# A minibinder against the sigma factor RpoD

The target is the RNA polymerase factor sigma-70 RpoD from Bacillota.

Target sequence: MHQATLFNNLNKEKVLDVQGHVKQEDFTYIFEVYYKRVYNYIYYRVNCHYTAEDLTSKVFEKIIIKKHTYSDKKSPFEVWVFAIARNAINDYFRSIKKHNLFSIDAIKELVSRKKTPEDIMVGLDTKDELLEALNTLDERDRNIVALKFGAELKNKEIADILHITESNVGVIIYRSMKKLKKEIEREG

Starting binder: SDRELLAILLLAYNGYMAKFIKIYNNDEELSEETRREVRRIIKILIELKLAILEVRERIRRAQ

Predicted complex (target, then binder):
Amino acid sequence: MHQATLFNNLNKEKVLDVQGHVKQEDFTYIFEVYYKRVYNYIYYRVNCHYTAEDLTSKVFEKIIIKKHTYSDKKSPFEVWVFAIARNAINDYFRSIKKHNLFSIDAIKELVSRKKTPEDIMVGLDTKDELLEALNTLDERDRNIVALKFGAELKNKEIADILHITESNVGVIIYRSMKKLKKEIEREG
Amino acid sequence: SDRELLAILLLAYNGYMAKFIKIYNNDEELSEETRREVRRIIKILIELKLAILEVRERIRRAQ
């Protein structure tokens, strides 16, 4: 029995309080289930705690703003959440490209430095090697790897977010993991 | 003690979560000021989760 399955069943039973109020339990559930996955997806794309934290806050802001537009008839909730996260990342990279000369220096500042709370979030001895290896992937392949392992999505969910086939997702993941393994072994 | 620190962190987490849920349950369009406050609260919640995880691990190791 997966922990996520048990957690989902318990939260469904708590969806209505004794007065029929649903919204408080819905948001606590949404934050608790998704905050780490959203953060990790973004972190694998931006390699900076400050940026990942900032973009994560924008994702949850968007969830509040757009909560009434979600339809389970259009997509699973996880697909909707990580589509919002993908858009936040794309907006961030678009903003950096717009300010290109300044943005190069800003990226260096954001990715440099010190021991950070990500030591707590992710476990770090192999992380720096992984993050450097991720830089060898093109943007699409890195995004798919980040969705798979940062967001912990199934191949079908990734395919839905990116509007490609599940088979293509599988091929790209296989190819990317092979490249990452070779890159990590060459550095190690 | 770490058990006392954990209790304080959980109280703070619950307080900020309640504040956020109050905003979440309000169906009115959010002003830019309220949107900034939401983002600030989410950052605080993330930092509290990190702190709670660290303190729980310290308690577990001390057993």

All structures here are computed, and the effect of each sequence change is inferred from those predictions rather than measured.

## The arginines at target Glu61 and the first helix

The first mutant combines Y13S and R35K. Were the binder to take on both, the predicted result would be a loss of binding, so the starting design remains the template, the best design so far, on which each mutant is built. In the template, Tyr13 of the first helix lies against target Phe31 and hydrogen-bonds to target Glu32. Arg35, in the second helix, forms a salt bridge with target Glu61 and rests on target Ile65. The mutant cannot be placed reliably on the target. Serine lacks the aromatic ring, and lysine has less reach than arginine, so either substitution could be responsible.

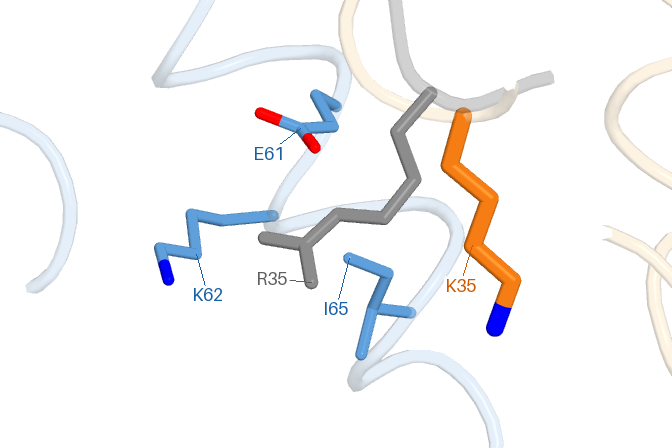
R35K laid onto the template's pose, with the old side chain in gray, the new one in orange, and target Glu61, Lys62 and Ile65 in blue. Each close-up shows one of several predicted models, with close polar atoms joined by dashes; the description keeps to bonds found in a majority of the models.

Taken together, R39E and L50H appear to disfavor binding in the prediction. Binder Arg39 lies along target Ser57 and Lys58 and pairs with Glu61, while binder Leu50 meets the hydrophobic target residues Ile120 and Met121. No dependable binding mode emerges for the mutant. A glutamate would probably repel Glu61, and histidine is more polar than leucine, but the two effects cannot be separated.

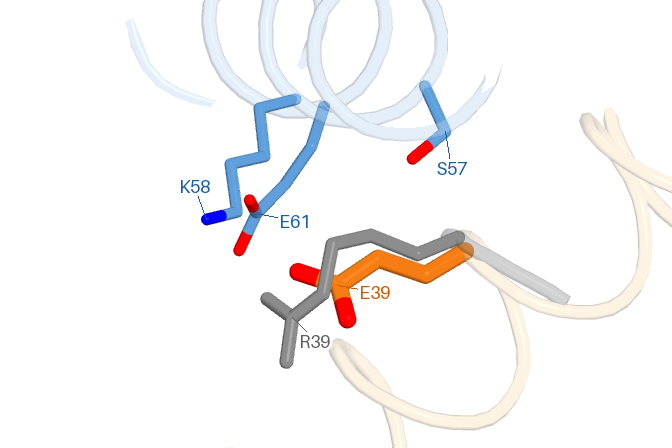
R39E laid onto the template's pose, beside target Ser57, Lys58 and Glu61.

Relative to the template, I21R is predicted to give an equivalent binder. Ile21, in the binder's first helix, only grazes target Thr28, whereas arginine hydrogen-bonds to it. The new bond may do little more than replace bonds to water, and the substitution is not kept.

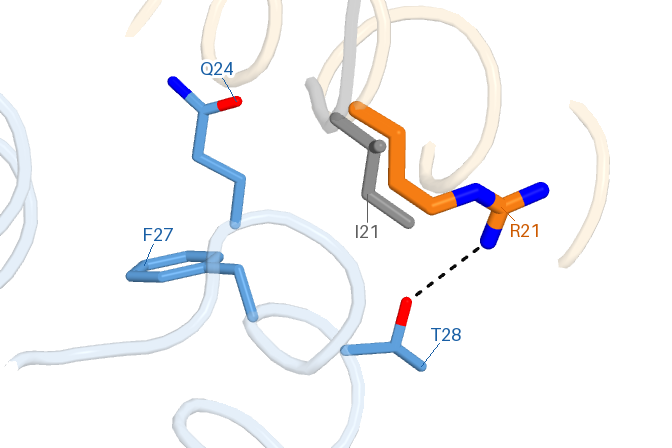
I21R with target Gln24, Phe27 and Thr28.

Were the binder to take on R35W, the expected result would be weaker binding. The template's arginine offers both a charge for target Glu61 and a flexible stem for target Ile65. The mutant's position on the target is uncertain, but a rigid, neutral indole cannot form the salt bridge, which plausibly accounts for the loss. Arg35 stays.

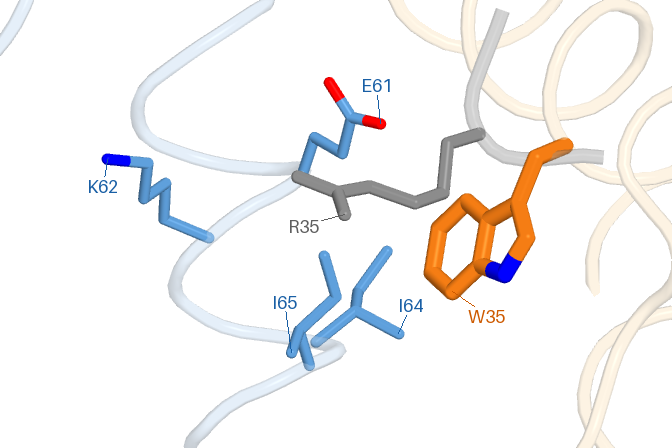
R35W with target Glu61, Lys62, Ile64 and Ile65.

## The surfaces around target Phe31 and Ile120

Taken on its own, I46S is predicted to disfavor binding. Ile46 sits midway along the binder's second helix, against target Phe31 and Thr56. With serine there, the modelled complex is poorly defined. A small hydroxyl side chain presumably leaves the aromatic ring without the nonpolar cover that isoleucine supplies.

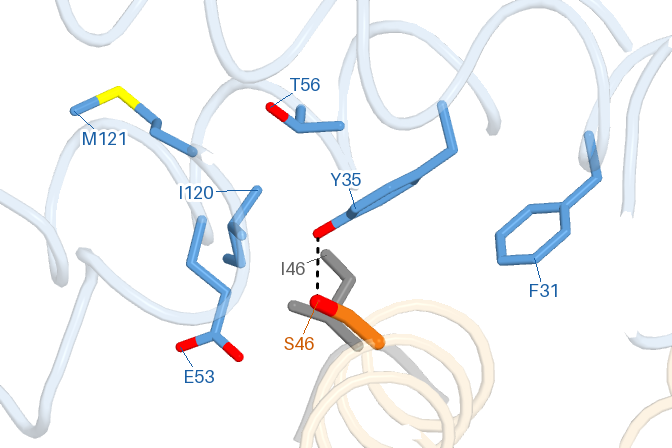
I46S with target Phe31, Tyr35, Glu53, Thr56, Ile120 and Met121.

Compared with the template, L50K makes a poorer binder in the prediction. Leucine nestles against target Ile120 and Met121, while the lysine mutant finds no convincing placement. Its ammonium group may be costly to strip of water beside these hydrophobic residues, and the template is unchanged.

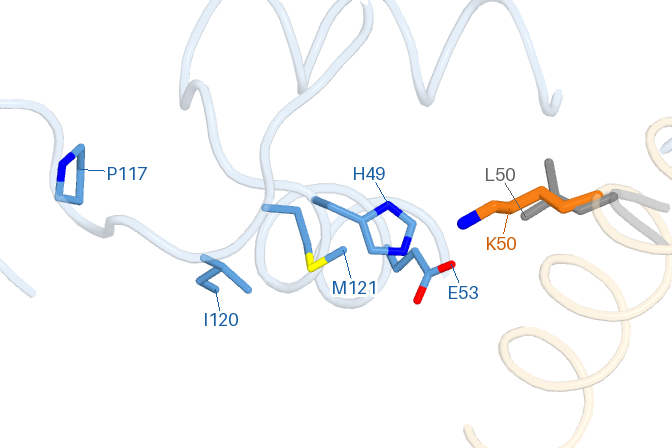
L50K with target His49, Glu53, Pro117, Ile120 and Met121.

Were the binder to adopt L50R and R61E, computed binding would stay about the same. Arg50 trades the leucine's contacts for one with target Tyr39, and binder position 61 has no lasting contact as either residue. Arginine's flat guanidinium group suits aromatic rings, which may offer compensation that lysine does not, although a contribution from R61E cannot be excluded. Neither substitution is carried forward.

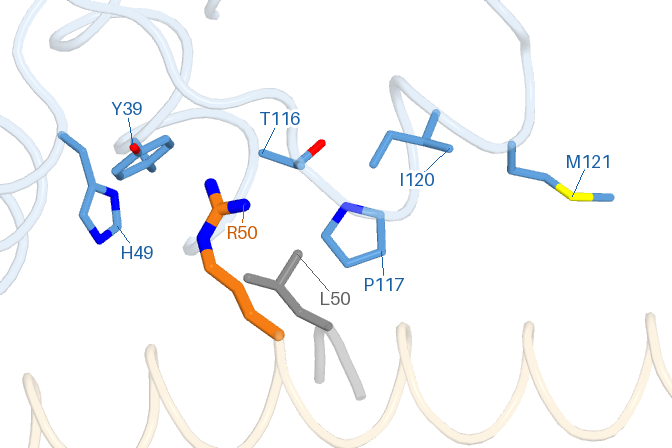
L50R with target Tyr39, His49, Thr116, Pro117, Ile120 and Met121.

## The second helix opposite target Glu53

By itself, E47Q appears neutral for predicted binding. Binder Glu47 hydrogen-bonds to target His49 but sits close to the like charge of target Glu53. Glutamine gives up that bond and only brushes Glu53, and binder Val38 loses touch with target Ile64. Relief from repulsion may roughly cancel the lost contacts, and the template stands.

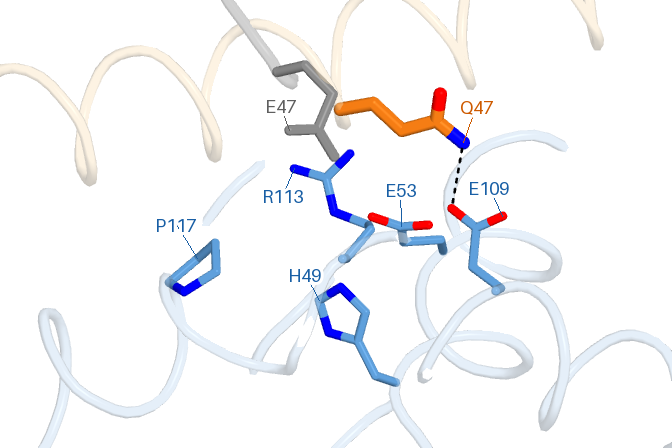
E47Q with target His49, Glu53, Glu109, Arg113 and Pro117.

Relative to the template, E47L yields a poorer predicted binder, with no trustworthy arrangement from which to read new contacts. Like glutamine, leucine removes the negative charge near target Glu53, but its side chain cannot hydrogen-bond to target His49 or to water. The comparison suggests that this site prefers a polar residue.

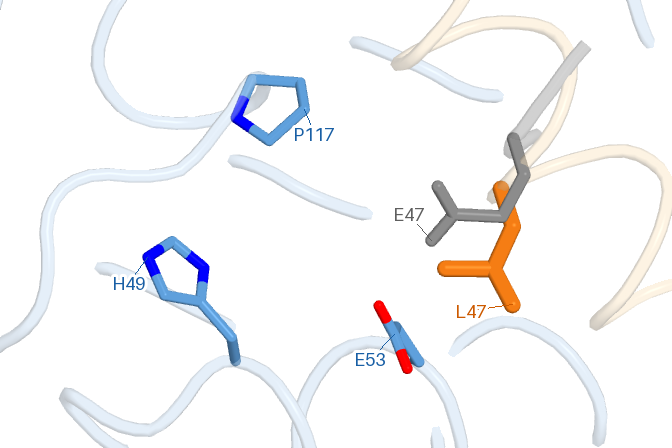
E47L with target His49, Glu53 and Pro117.

Were the binder to take on E47R, the modelled result would be an improvement in binding. Arginine lies against target Glu53 and forms a salt bridge with it, in place of the glutamate's bond to target His49. Turning repulsion into attraction seems to outweigh some loosening elsewhere: binder Tyr24 loses its backbone hydrogen bond with target Lys67, and binder Val38 parts from target Glu61 and Ile64. This mutant becomes the template.

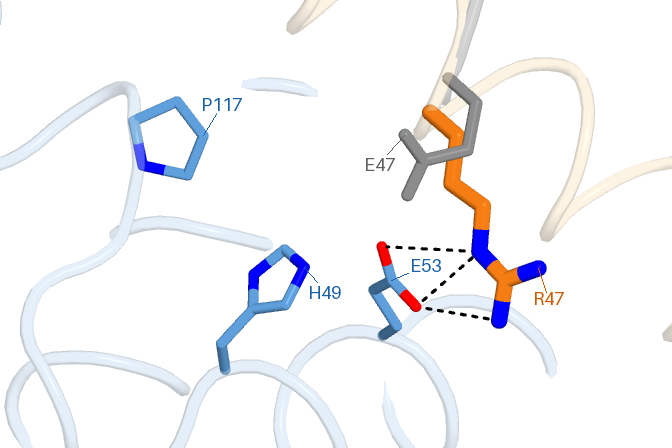
E47R with target His49, Glu53 and Pro117.

Taken as a pair, L11K and I46M appear to favor predicted binding by a large margin. Binder position 11 makes no persistent contact before or after. Met46 keeps the isoleucine's contacts with target Phe31 and Thr56 and also reaches Tyr39 and Glu53. The binder shifts on the target, regaining the backbone hydrogen bond at Tyr24 and the packing of Val38 against target Glu61 and Ile64. Long, unbranched methionine may fit this surface better than isoleucine, but no mutant separates its effect from that of L11K. Both enter the template.

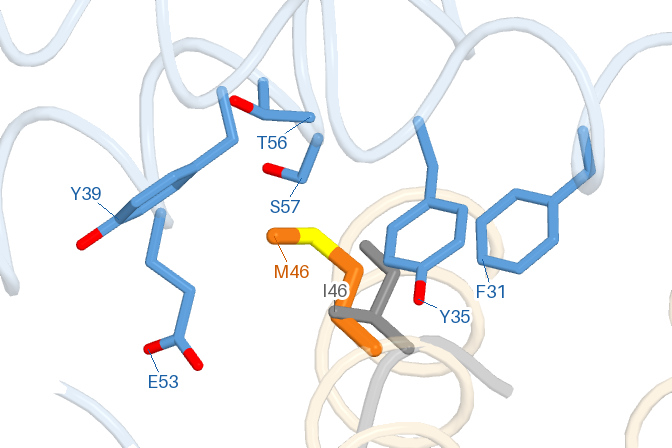
I46M with target Phe31, Tyr35, Tyr39, Glu53, Thr56 and Ser57.

## Polar contacts of the loop and second helix

Against this template, D27T with R47H is predicted to make a far poorer binder. Asp27, in the loop between the binder's helices, forms a salt bridge with target Lys67 and a hydrogen bond with target His68; threonine retains only a glancing contact with His68. His47 still touches target Glu53, but with a hydrogen bond in place of the arginine's salt bridge. Losing charge pairs at both sites probably explains the large drop, in unknown shares, and both substitutions are set aside.

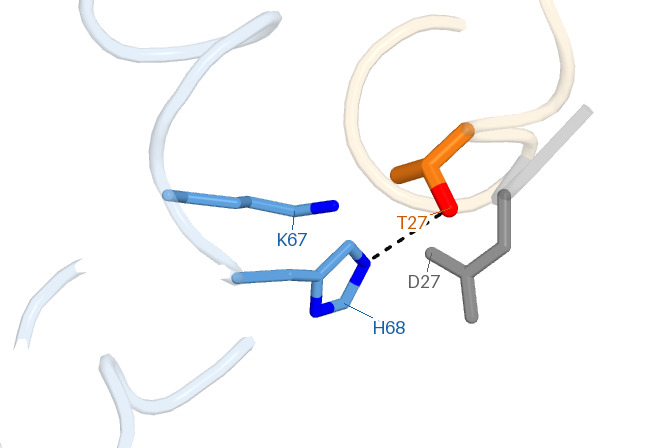
D27T with target Lys67 and His68.

Were the binder to acquire E54K, essentially no change in binding would be expected. Binder Glu54 has no stable partner on the target, whereas lysine donates a hydrogen bond to the backbone of target Met121. Restraining a flexible side chain may cost about as much as the bond returns. The template keeps Glu54.

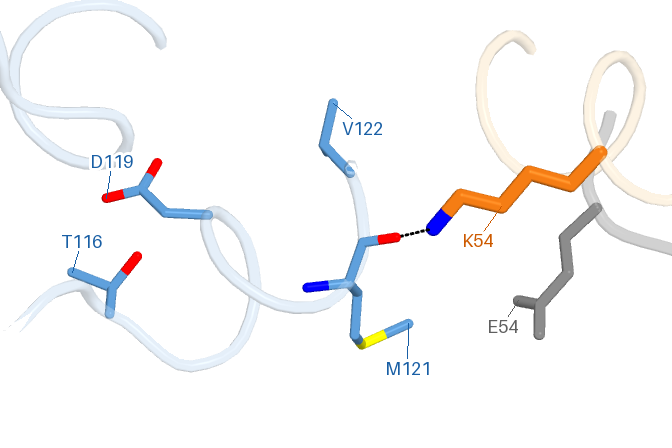
E54K with target Thr116, Asp119, Met121 and Val122.

Taken on its own, R39T is computed to disfavor binding. Threonine still touches target Ser57, Lys58 and Glu61, as arginine does, but the salt bridge to Glu61 is gone. Since the same neighbors remain in contact, the charge is probably what matters most here, and Arg39 is retained.

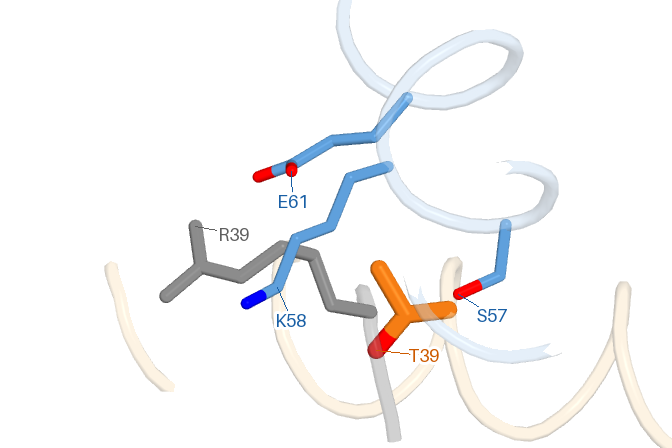
R39T with target Ser57, Lys58 and Glu61.

## The first helix opposite target Phe27

Relative to the template, F20A makes a better predicted binder. Binder Phe20 lies against target Phe27 and Ile64, while alanine touches only Phe27. The contacts do not explain the gain, though the bulky ring may have crowded this part of the interface. The substitution is kept.

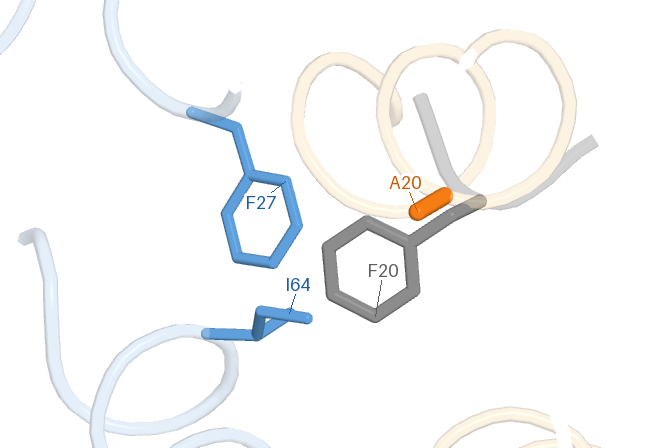
F20A with target Phe27 and Ile64.

## The interface as a whole

The best design of the series carries L11K, F20A, I46M and E47R. It is predicted to bind far better than the starting design, and its interface is modelled with confidence.

Final binder: SDRELLAILLKAYNGYMAKAIKIYNNDEELSEETRREVRRIIKILMRLKLAILEVRERIRRAQ

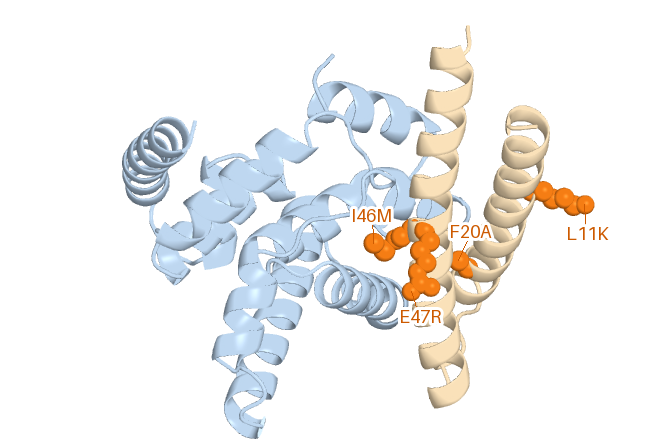
The final complex, with the target in pale blue, the binder in pale orange, and side chains that differ from the start as orange spheres.

The predictions favor a binder that covers target Phe27 and Phe31 with nonpolar surface. Binder Tyr13, Met17, Tyr24, Ile42, Leu45 and Met46 provide it, although most of these are not tested individually. Position 46 appears to need a hydrophobic side chain, with methionine, introduced alongside Lys11, faring best. Position 20 does better with alanine than with phenylalanine, and leucine suits position 50 beside target Ile120.

The predictions also favor complementary charges around this core: binder Arg35 and Arg39 at target Glu61, binder Arg47 at target Glu53 and, on the evidence of a double mutant, binder Asp27 at target Lys67. Binder Lys43 and Lys49 add untested salt bridges to target Asp54 and Glu32, respectively. Extra hydrogen bonds from binder positions 21 and 54 bring no evident gain. The changes to avoid, by these predictions, are those that trade the arginine salt bridges for neutral contacts, or that put serine at binder position 46, leucine at 47 or lysine at 50.